Mutating a minibinder against a phosphomannose isomerase cupin domain

Target, the C-terminal cupin domain of a type II phosphomannose isomerase: MKPFVIKKPWGEFIQFTHDEKSTVKILVVKPNEILSLQSHNTRAEFWYVIEGTPHFVTGKSTKKYKAGDSVKVAKKTKHRIINKSKKLVRVLEISTGIFDENDIIRYEDKYQRVKK

Starting 66-residue minibinder: SFEDLFYMDFSVKTAVAIVSALVDSEYKRVIKDAIKFIEHILEYKKGVSEKDKKYLRKNLKKLKAK

Here is the predicted structure of the unmutated complex.
């Protein structure tokens, strides 16, 4: 399968898989950008830092990470990626479980005022 | 840790995709983790085609040369 790119206001993601048990993406987050705070009921996520020094929100915790660090995000857990640095952040995101676009609950979104 | 991936039930297609996401890294921690993951796939994962094994071995050699 050929990777495909989805542009976002905060950067982009590069998706390597589609219609499989696991969804594999690279999230590319621009300097000083922040992703939505969200949860999903039916999928868990694994985040591995490829590049940069993101902060990850997982539940009530917010911590800084570096290349080679990883976290697990259980189903139903609020989570968010924050790039407070002047460099790109690249995160390998592996989602497992049932992938359902209607399963995303967004609590905060910097760009929700921008219609697409 | 990254080694948690070794115990996840990925399809061969997904495991190879993860390798592809990592192989161009210049970060030592990421290179080391990618090497370990490829070695794990070659050693333990069932159903890996000869084409995919060739791809994995090629990238393993490339990563080890960094």
């Amino acid at each position: 399968m050929k990777p495909f790119v989805i542009k976002k206001p905060w950067g982009e993601f590069i998706q390597f898989t589609h219609d499989e048990k696991s969804t594999v993406k690279i999230l590319v987050v621009k300097p000083n950008e922040i992703l939505s705070l969200q949860s999903h009921n039916t999928r868990a996520e694994f985040w591995y830092v490829i590049e940069g020094t993101p902060h990850f929100v997982t539940g009530k915790s917010t911590k800084k990470y570096k290349a080679g660090d990883s976290v697990k995000v259980a189903k139903k857990t609020k989570h968010r990626i924050i790039n407070k640095s002047k460099k790109l952040v690249r995160v390998l995101e592996i989602s497992t479980g049932i992938f359902d676009e209607n399963d995303i609950i967004r609590y905060e979104d910097k760009y929700q005022r921008v219609k697409k | 840790s990254f080694e948690d991936l070794f115990y996840m039930d990925f399809s061969v297609k997904t495991a190879v995709a993860i390798v592809s996401a990592l192989v161009d890294s210049e970060y030592k921690r990421v290179i080391k983790d990618a090497i370990k993951f490829i070695e794990h796939i070659l050693e333990y994962k069932k159903g890996v085609s000869e084409k995919d094994k060739k791809y994995l071995r090629k990238n393993l050699k490339k990563l080890k040369a960094k």

The site is a sheet face bearing the target's Val24, Ile26, Phe46, Tyr48, Ile50 and Ile94, with Glu20 and Lys72 at its edges. Every structure and binding outcome here is computed, not measured. Each variant mutates the incumbent, the best binder so far, and is compared with it.

1. Phe2Glu and Thr14Arg replace a ring resting on target Tyr48 and a hydrogen bond to target Glu20. Predicted binding is weaker. Arg14 reaches target Ser22 and Val24 instead, while Glu2 lands near target Asp69. Lost packing and like-charge repulsion may both contribute.

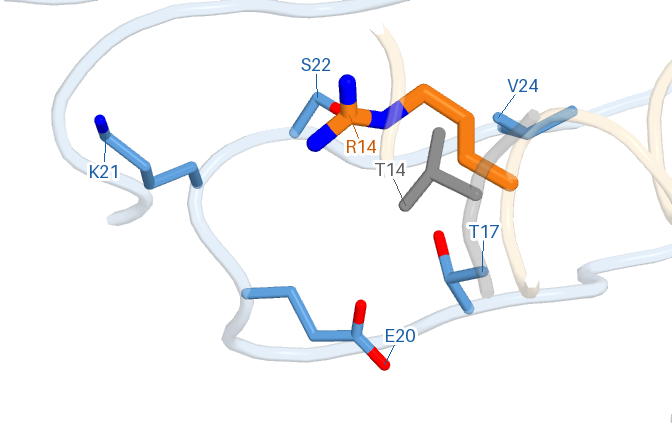
Thr14Arg near target Glu20, Ser22 and Val24, with the old side chain gray, the new one orange and target residues blue. In every panel, a dashed line is a polar contact in that particular model; the text goes by what most predictions agree on, which may be fewer bonds.

2. Phe2Met, Asp9Ile and Lys13Phe alter the same ring, a salt bridge to target Lys21, and a lysine grazing target Met1 and Glu20. The variant is predicted to bind much more weakly. It has no reliable placement, so the contacts cannot assign blame.

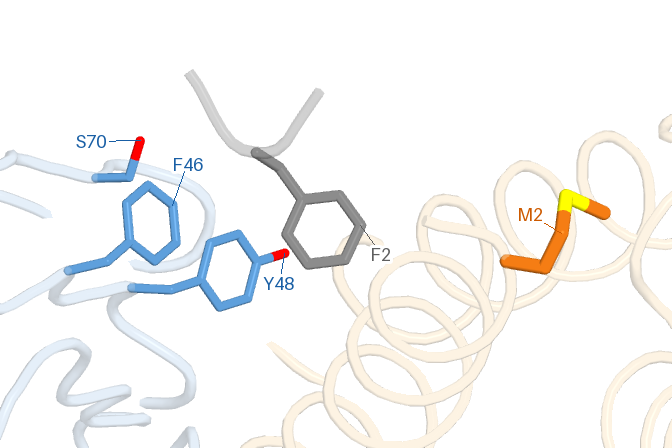
Phe2Met overlaid on the incumbent's pose, with target Phe46, Tyr48 and Ser70.

3. Leu5Tyr, Ala17Arg and Leu22Asn change residues lying against target Phe46 and Ile94, Phe16, and Tyr48 and Ile50, respectively. Much weaker binding is predicted, with no dependable pose. Putting polar groups into these greasy contacts is plausibly costly.

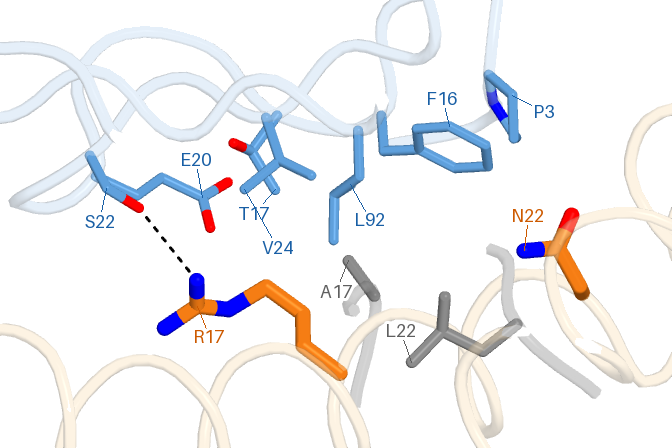
Ala17Arg and Leu22Asn amid target Phe16, Val24 and Leu92.

4. Asp4Asn, Leu5Glu and Asp33Ser act on a salt bridge to target Lys72, the leucine on target Phe46 and Ile94, and a hydrogen bond to target Tyr48. Predicted binding becomes far weaker. The model cannot settle on a complex, and any of these mutations could be responsible.

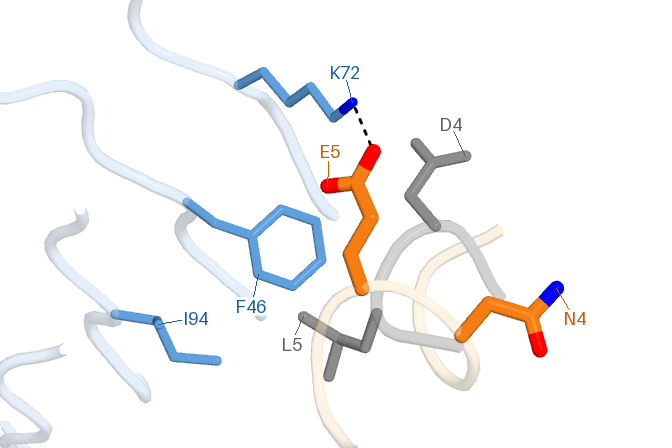
Leu5Glu and Asp4Asn beside target Phe46, Lys72 and Ile94.

5. Arg29Asp and Asp33Tyr come next. Arg29 hydrogen-bonds to the backbone of target Gly68, near target Lys66, and Asp33 bonds to target Tyr48. The pair makes predicted binding much weaker. Asp29 only brushes the target, and Tyr33 lies against target Tyr48 and Gly68. Apparently this packing cannot replace the lost hydrogen bonds.

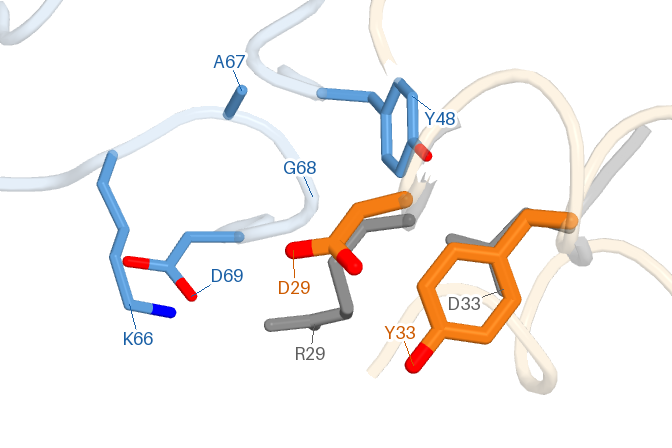
Arg29Asp and Asp33Tyr with target Tyr48 and Lys66 through Asp69.

6. Asp33Ile changes only the partner of target Tyr48. Predicted binding is far weaker, and no trustworthy pose emerges. Isoleucine's side chain cannot accept a hydrogen bond, which suggests the tyrosine hydroxyl needs a polar partner.

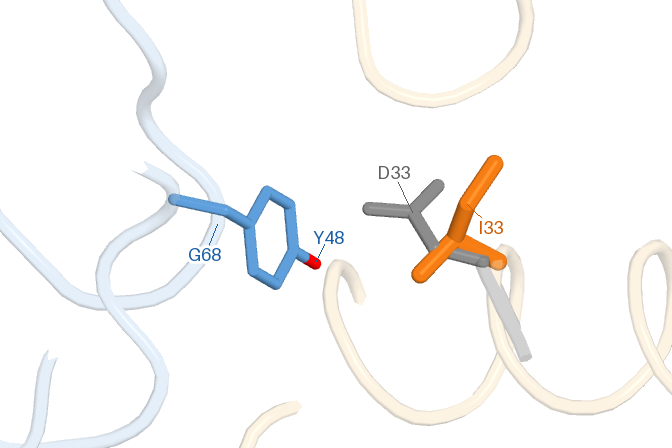
Asp33Ile next to target Tyr48 and Gly68.

7. Arg29Gly removes the side chain that lies on target Gly68 and bonds to its backbone. The result is weaker predicted binding. Gly29 scarcely reaches target Tyr48. Arginine's contacts seem worth the nearby positive charge of target Lys66, though glycine may also loosen the helix.

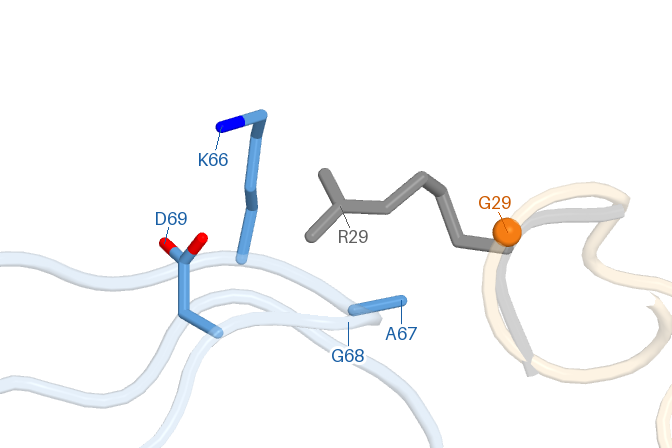
Arg29Gly opposite target Lys66, Ala67, Gly68 and Asp69.

8. Leu5Lys and Asp33Asn revisit the contacts with target Phe46 and Ile94 and with target Tyr48. Predicted binding weakens. Asn33 keeps the hydrogen bond, but Lys5 loses target Ile94, and binder Asp4 loses its salt bridge to target Lys72. The added positive charge may unsettle that corner, though its effect is not isolated.

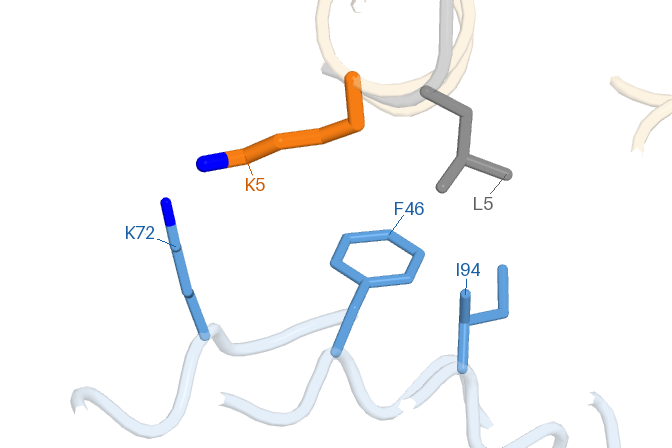
Leu5Lys among target Phe46, Lys72 and Ile94.

9. Ser20Phe and Asn59Gln change residues with no consistent target contact. Predicted binding is stronger, and this variant becomes the incumbent. Phe20 settles on target Met1 and Phe16, and binder Ala17 gains target Met1 and Val24. Gln59 still makes no steady contact, so a wider hydrophobic patch is the likelier explanation, although neither mutation is tried alone.

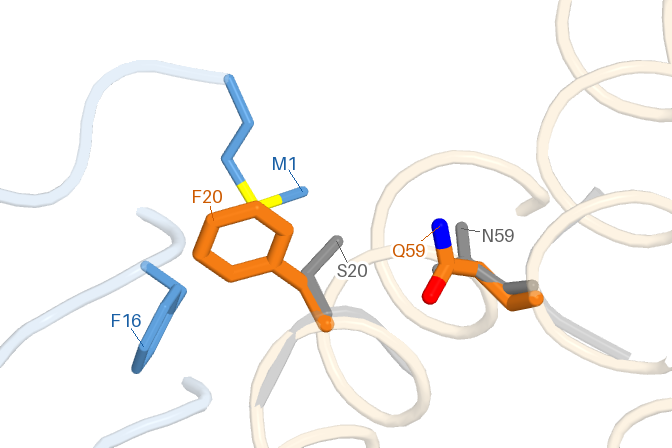
Ser20Phe and Asn59Gln, with target Met1 and Phe16.

10. Tyr27Asn replaces a loop residue leaning on target Glu51 and Ala67. The prediction is stronger binding, so the mutation is carried forward. Asn27 retains only target Ala67. The contacts do not explain the gain; perhaps asparagine suits the loop's shape better.

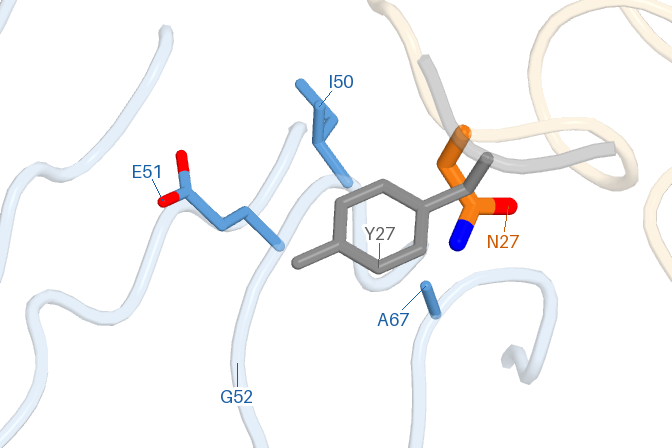
Tyr27Asn near target Ile50, Glu51 and Ala67.

11. Leu5Glu, Phe10Leu and Val30Asn alter packing on target Phe46 and Ile94, Ser22 and Ile94, and Tyr48 and Ile50, respectively. Binding is predicted to be weaker. Asn30 adds hydrogen bonds to target Tyr48 and the Val49 backbone, but Glu5 and Leu10 both let go of target Ile94. Binder Phe6 moves onto it, seemingly without making up the loss.

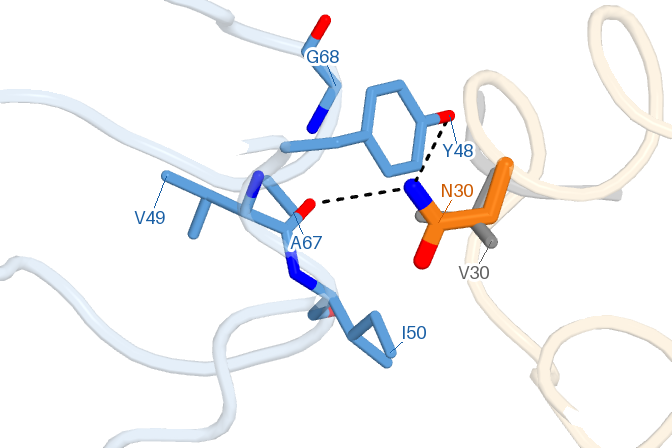
Val30Asn against target Tyr48, Val49 and Ile50.

12. Phe2Tyr, Leu5Ala and Val30Glu change the ring on target Tyr48, the leucine on target Phe46 and Ile94, and the valine on target Tyr48 and Ile50. Predicted binding is much weaker, with the placement uncertain. Shrinking one hydrophobic contact while putting charge into another is a plausible cause.

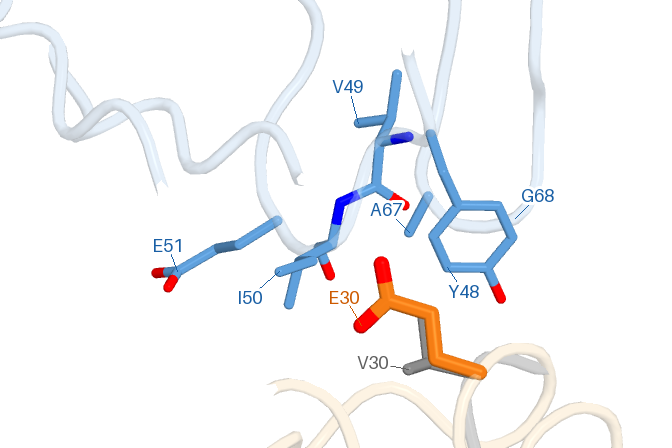
Val30Glu superimposed on the incumbent's pose, with target Tyr48, Ile50 and Ala67.

13. Arg29Leu replaces an arginine that now also forms a salt bridge with target Asp69, besides bonding to the target Gly68 backbone. Weaker predicted binding follows. Leu29 merely skims target Tyr48 and Ala67. Leucine favors helices, so its loss alongside glycine's points to arginine's reach and polar tip.

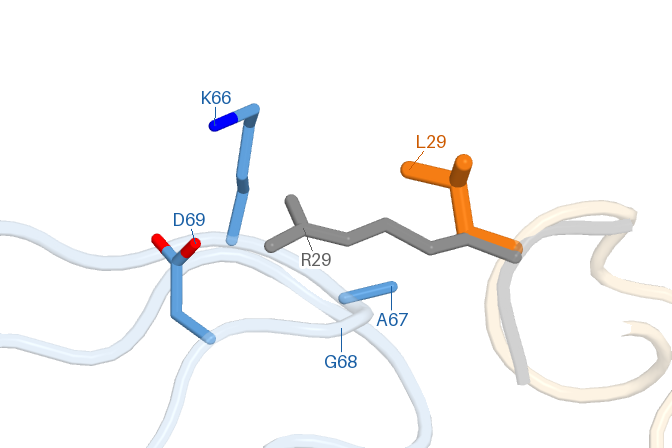
Arg29Leu facing target Ala67, Gly68 and Asp69.

14. Ser1Met, Met8Tyr and Ala34Thr affect peripheral residues: Ser1 grazes target Phe46 and Ser70, Met8 grazes target Thr96, and Ala34 has no lasting contact. Together they give stronger predicted binding and a new incumbent. Binder Met1 makes a backbone hydrogen bond to target Ser70, Tyr8 rests on target Thr96, and Thr34 stays clear. Firmer edges may be the reason, but the credit cannot be divided.

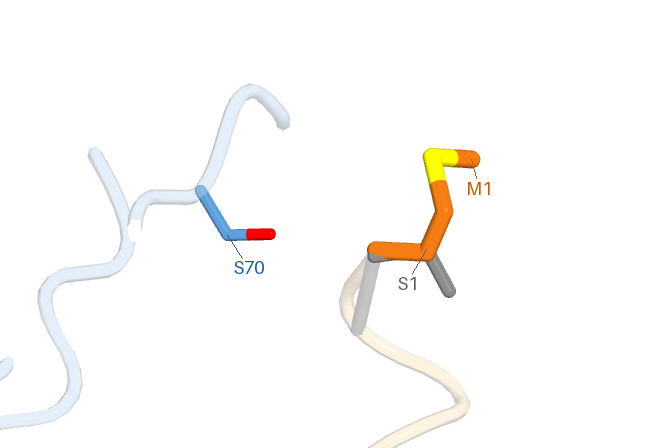
Ser1Met beside target Ser70.

15. Asp4Gly and Ala21Val change the salt bridge to target Lys72 and an alanine tucked against target Phe16 and Ile26. Predicted binding turns far weaker. Gly4 loses contact, and although Val21 keeps alanine's partners, binder Phe20 comes off target Met1 and Pro3. Both the missing charge and the extra bulk could matter.

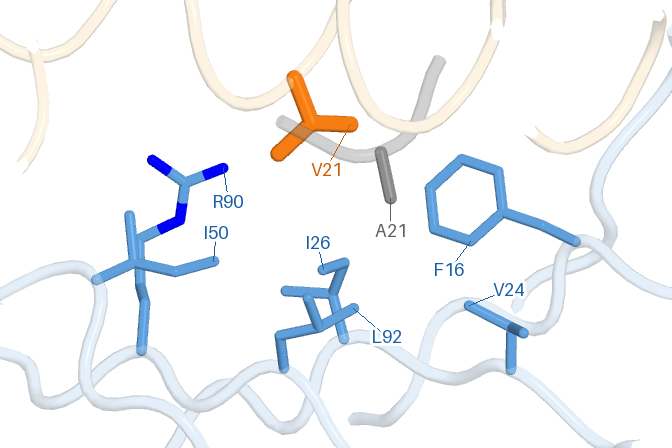
Ala21Val surrounded by target Phe16, Val24, Ile26 and Leu92.

16. Ala21Val alone enlarges that alanine on target Phe16 and Ile26. The model predicts much weaker binding, so this mutation suffices without Asp4Gly. Val21 touches the same residues, but binder Lys13 loses target Glu20 and binder Ala17 loses target Met1, despite new packing elsewhere. The branched side chain probably shifts the helix in a tight spot.

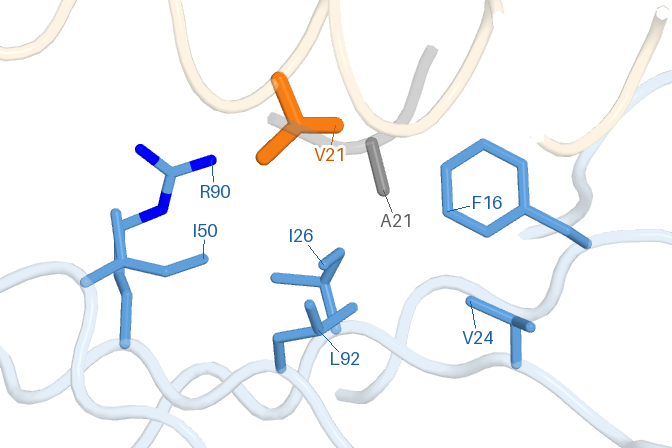
Ala21Val with target Phe16, Ile26, Ile50 and Leu92.

The best design is variant 14, carrying Ser1Met, Met8Tyr, Ser20Phe, Tyr27Asn, Ala34Thr and Asn59Gln. Its modelled interface is confident, and its predicted binding is much stronger than the starting design's.

Final sequence: MFEDLFYYDFSVKTAVAIVFALVDSENKRVIKDTIKFIEHILEYKKGVSEKDKKYLRKQLKKLKAK

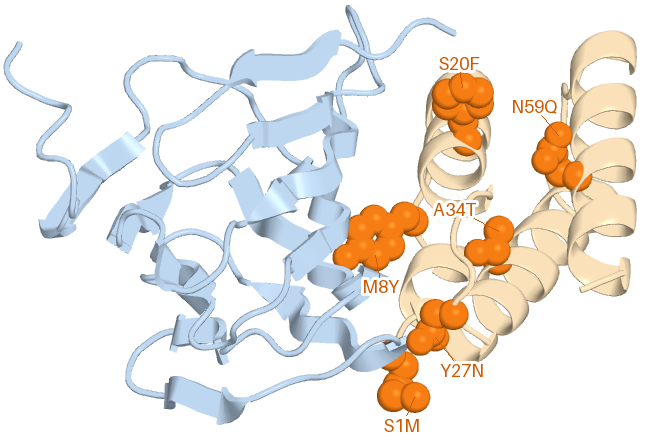
The whole final complex, target pale blue and binder pale orange, with side chains that differ from the start as orange spheres.

For this target, the predictions favor a hydrophobic center: binder Phe2, Leu5, Phe10, Ile18, Leu22 and Val30 covering target Phe46, Tyr48, Ile50 and Ile94. That evidence is collective, since Ile18 is never mutated and the others change only in combinations. Single mutations speak more clearly, favoring a small alanine at binder position 21, a hydrogen-bond acceptor such as aspartate at 33, a long polar arginine at 29, and asparagine over tyrosine at 27.

At the edges, the best model has aromatic side chains at binder positions 20 and 8, against target Phe16 and Thr96 respectively. It also pairs binder Asp4 with target Lys72, and binder Ser11, Lys13 and Thr14 with target Glu20. The predictions argue against putting charge into the hydrophobic center, crowding position 21, or stripping the polar partners from target Tyr48 and Gly68.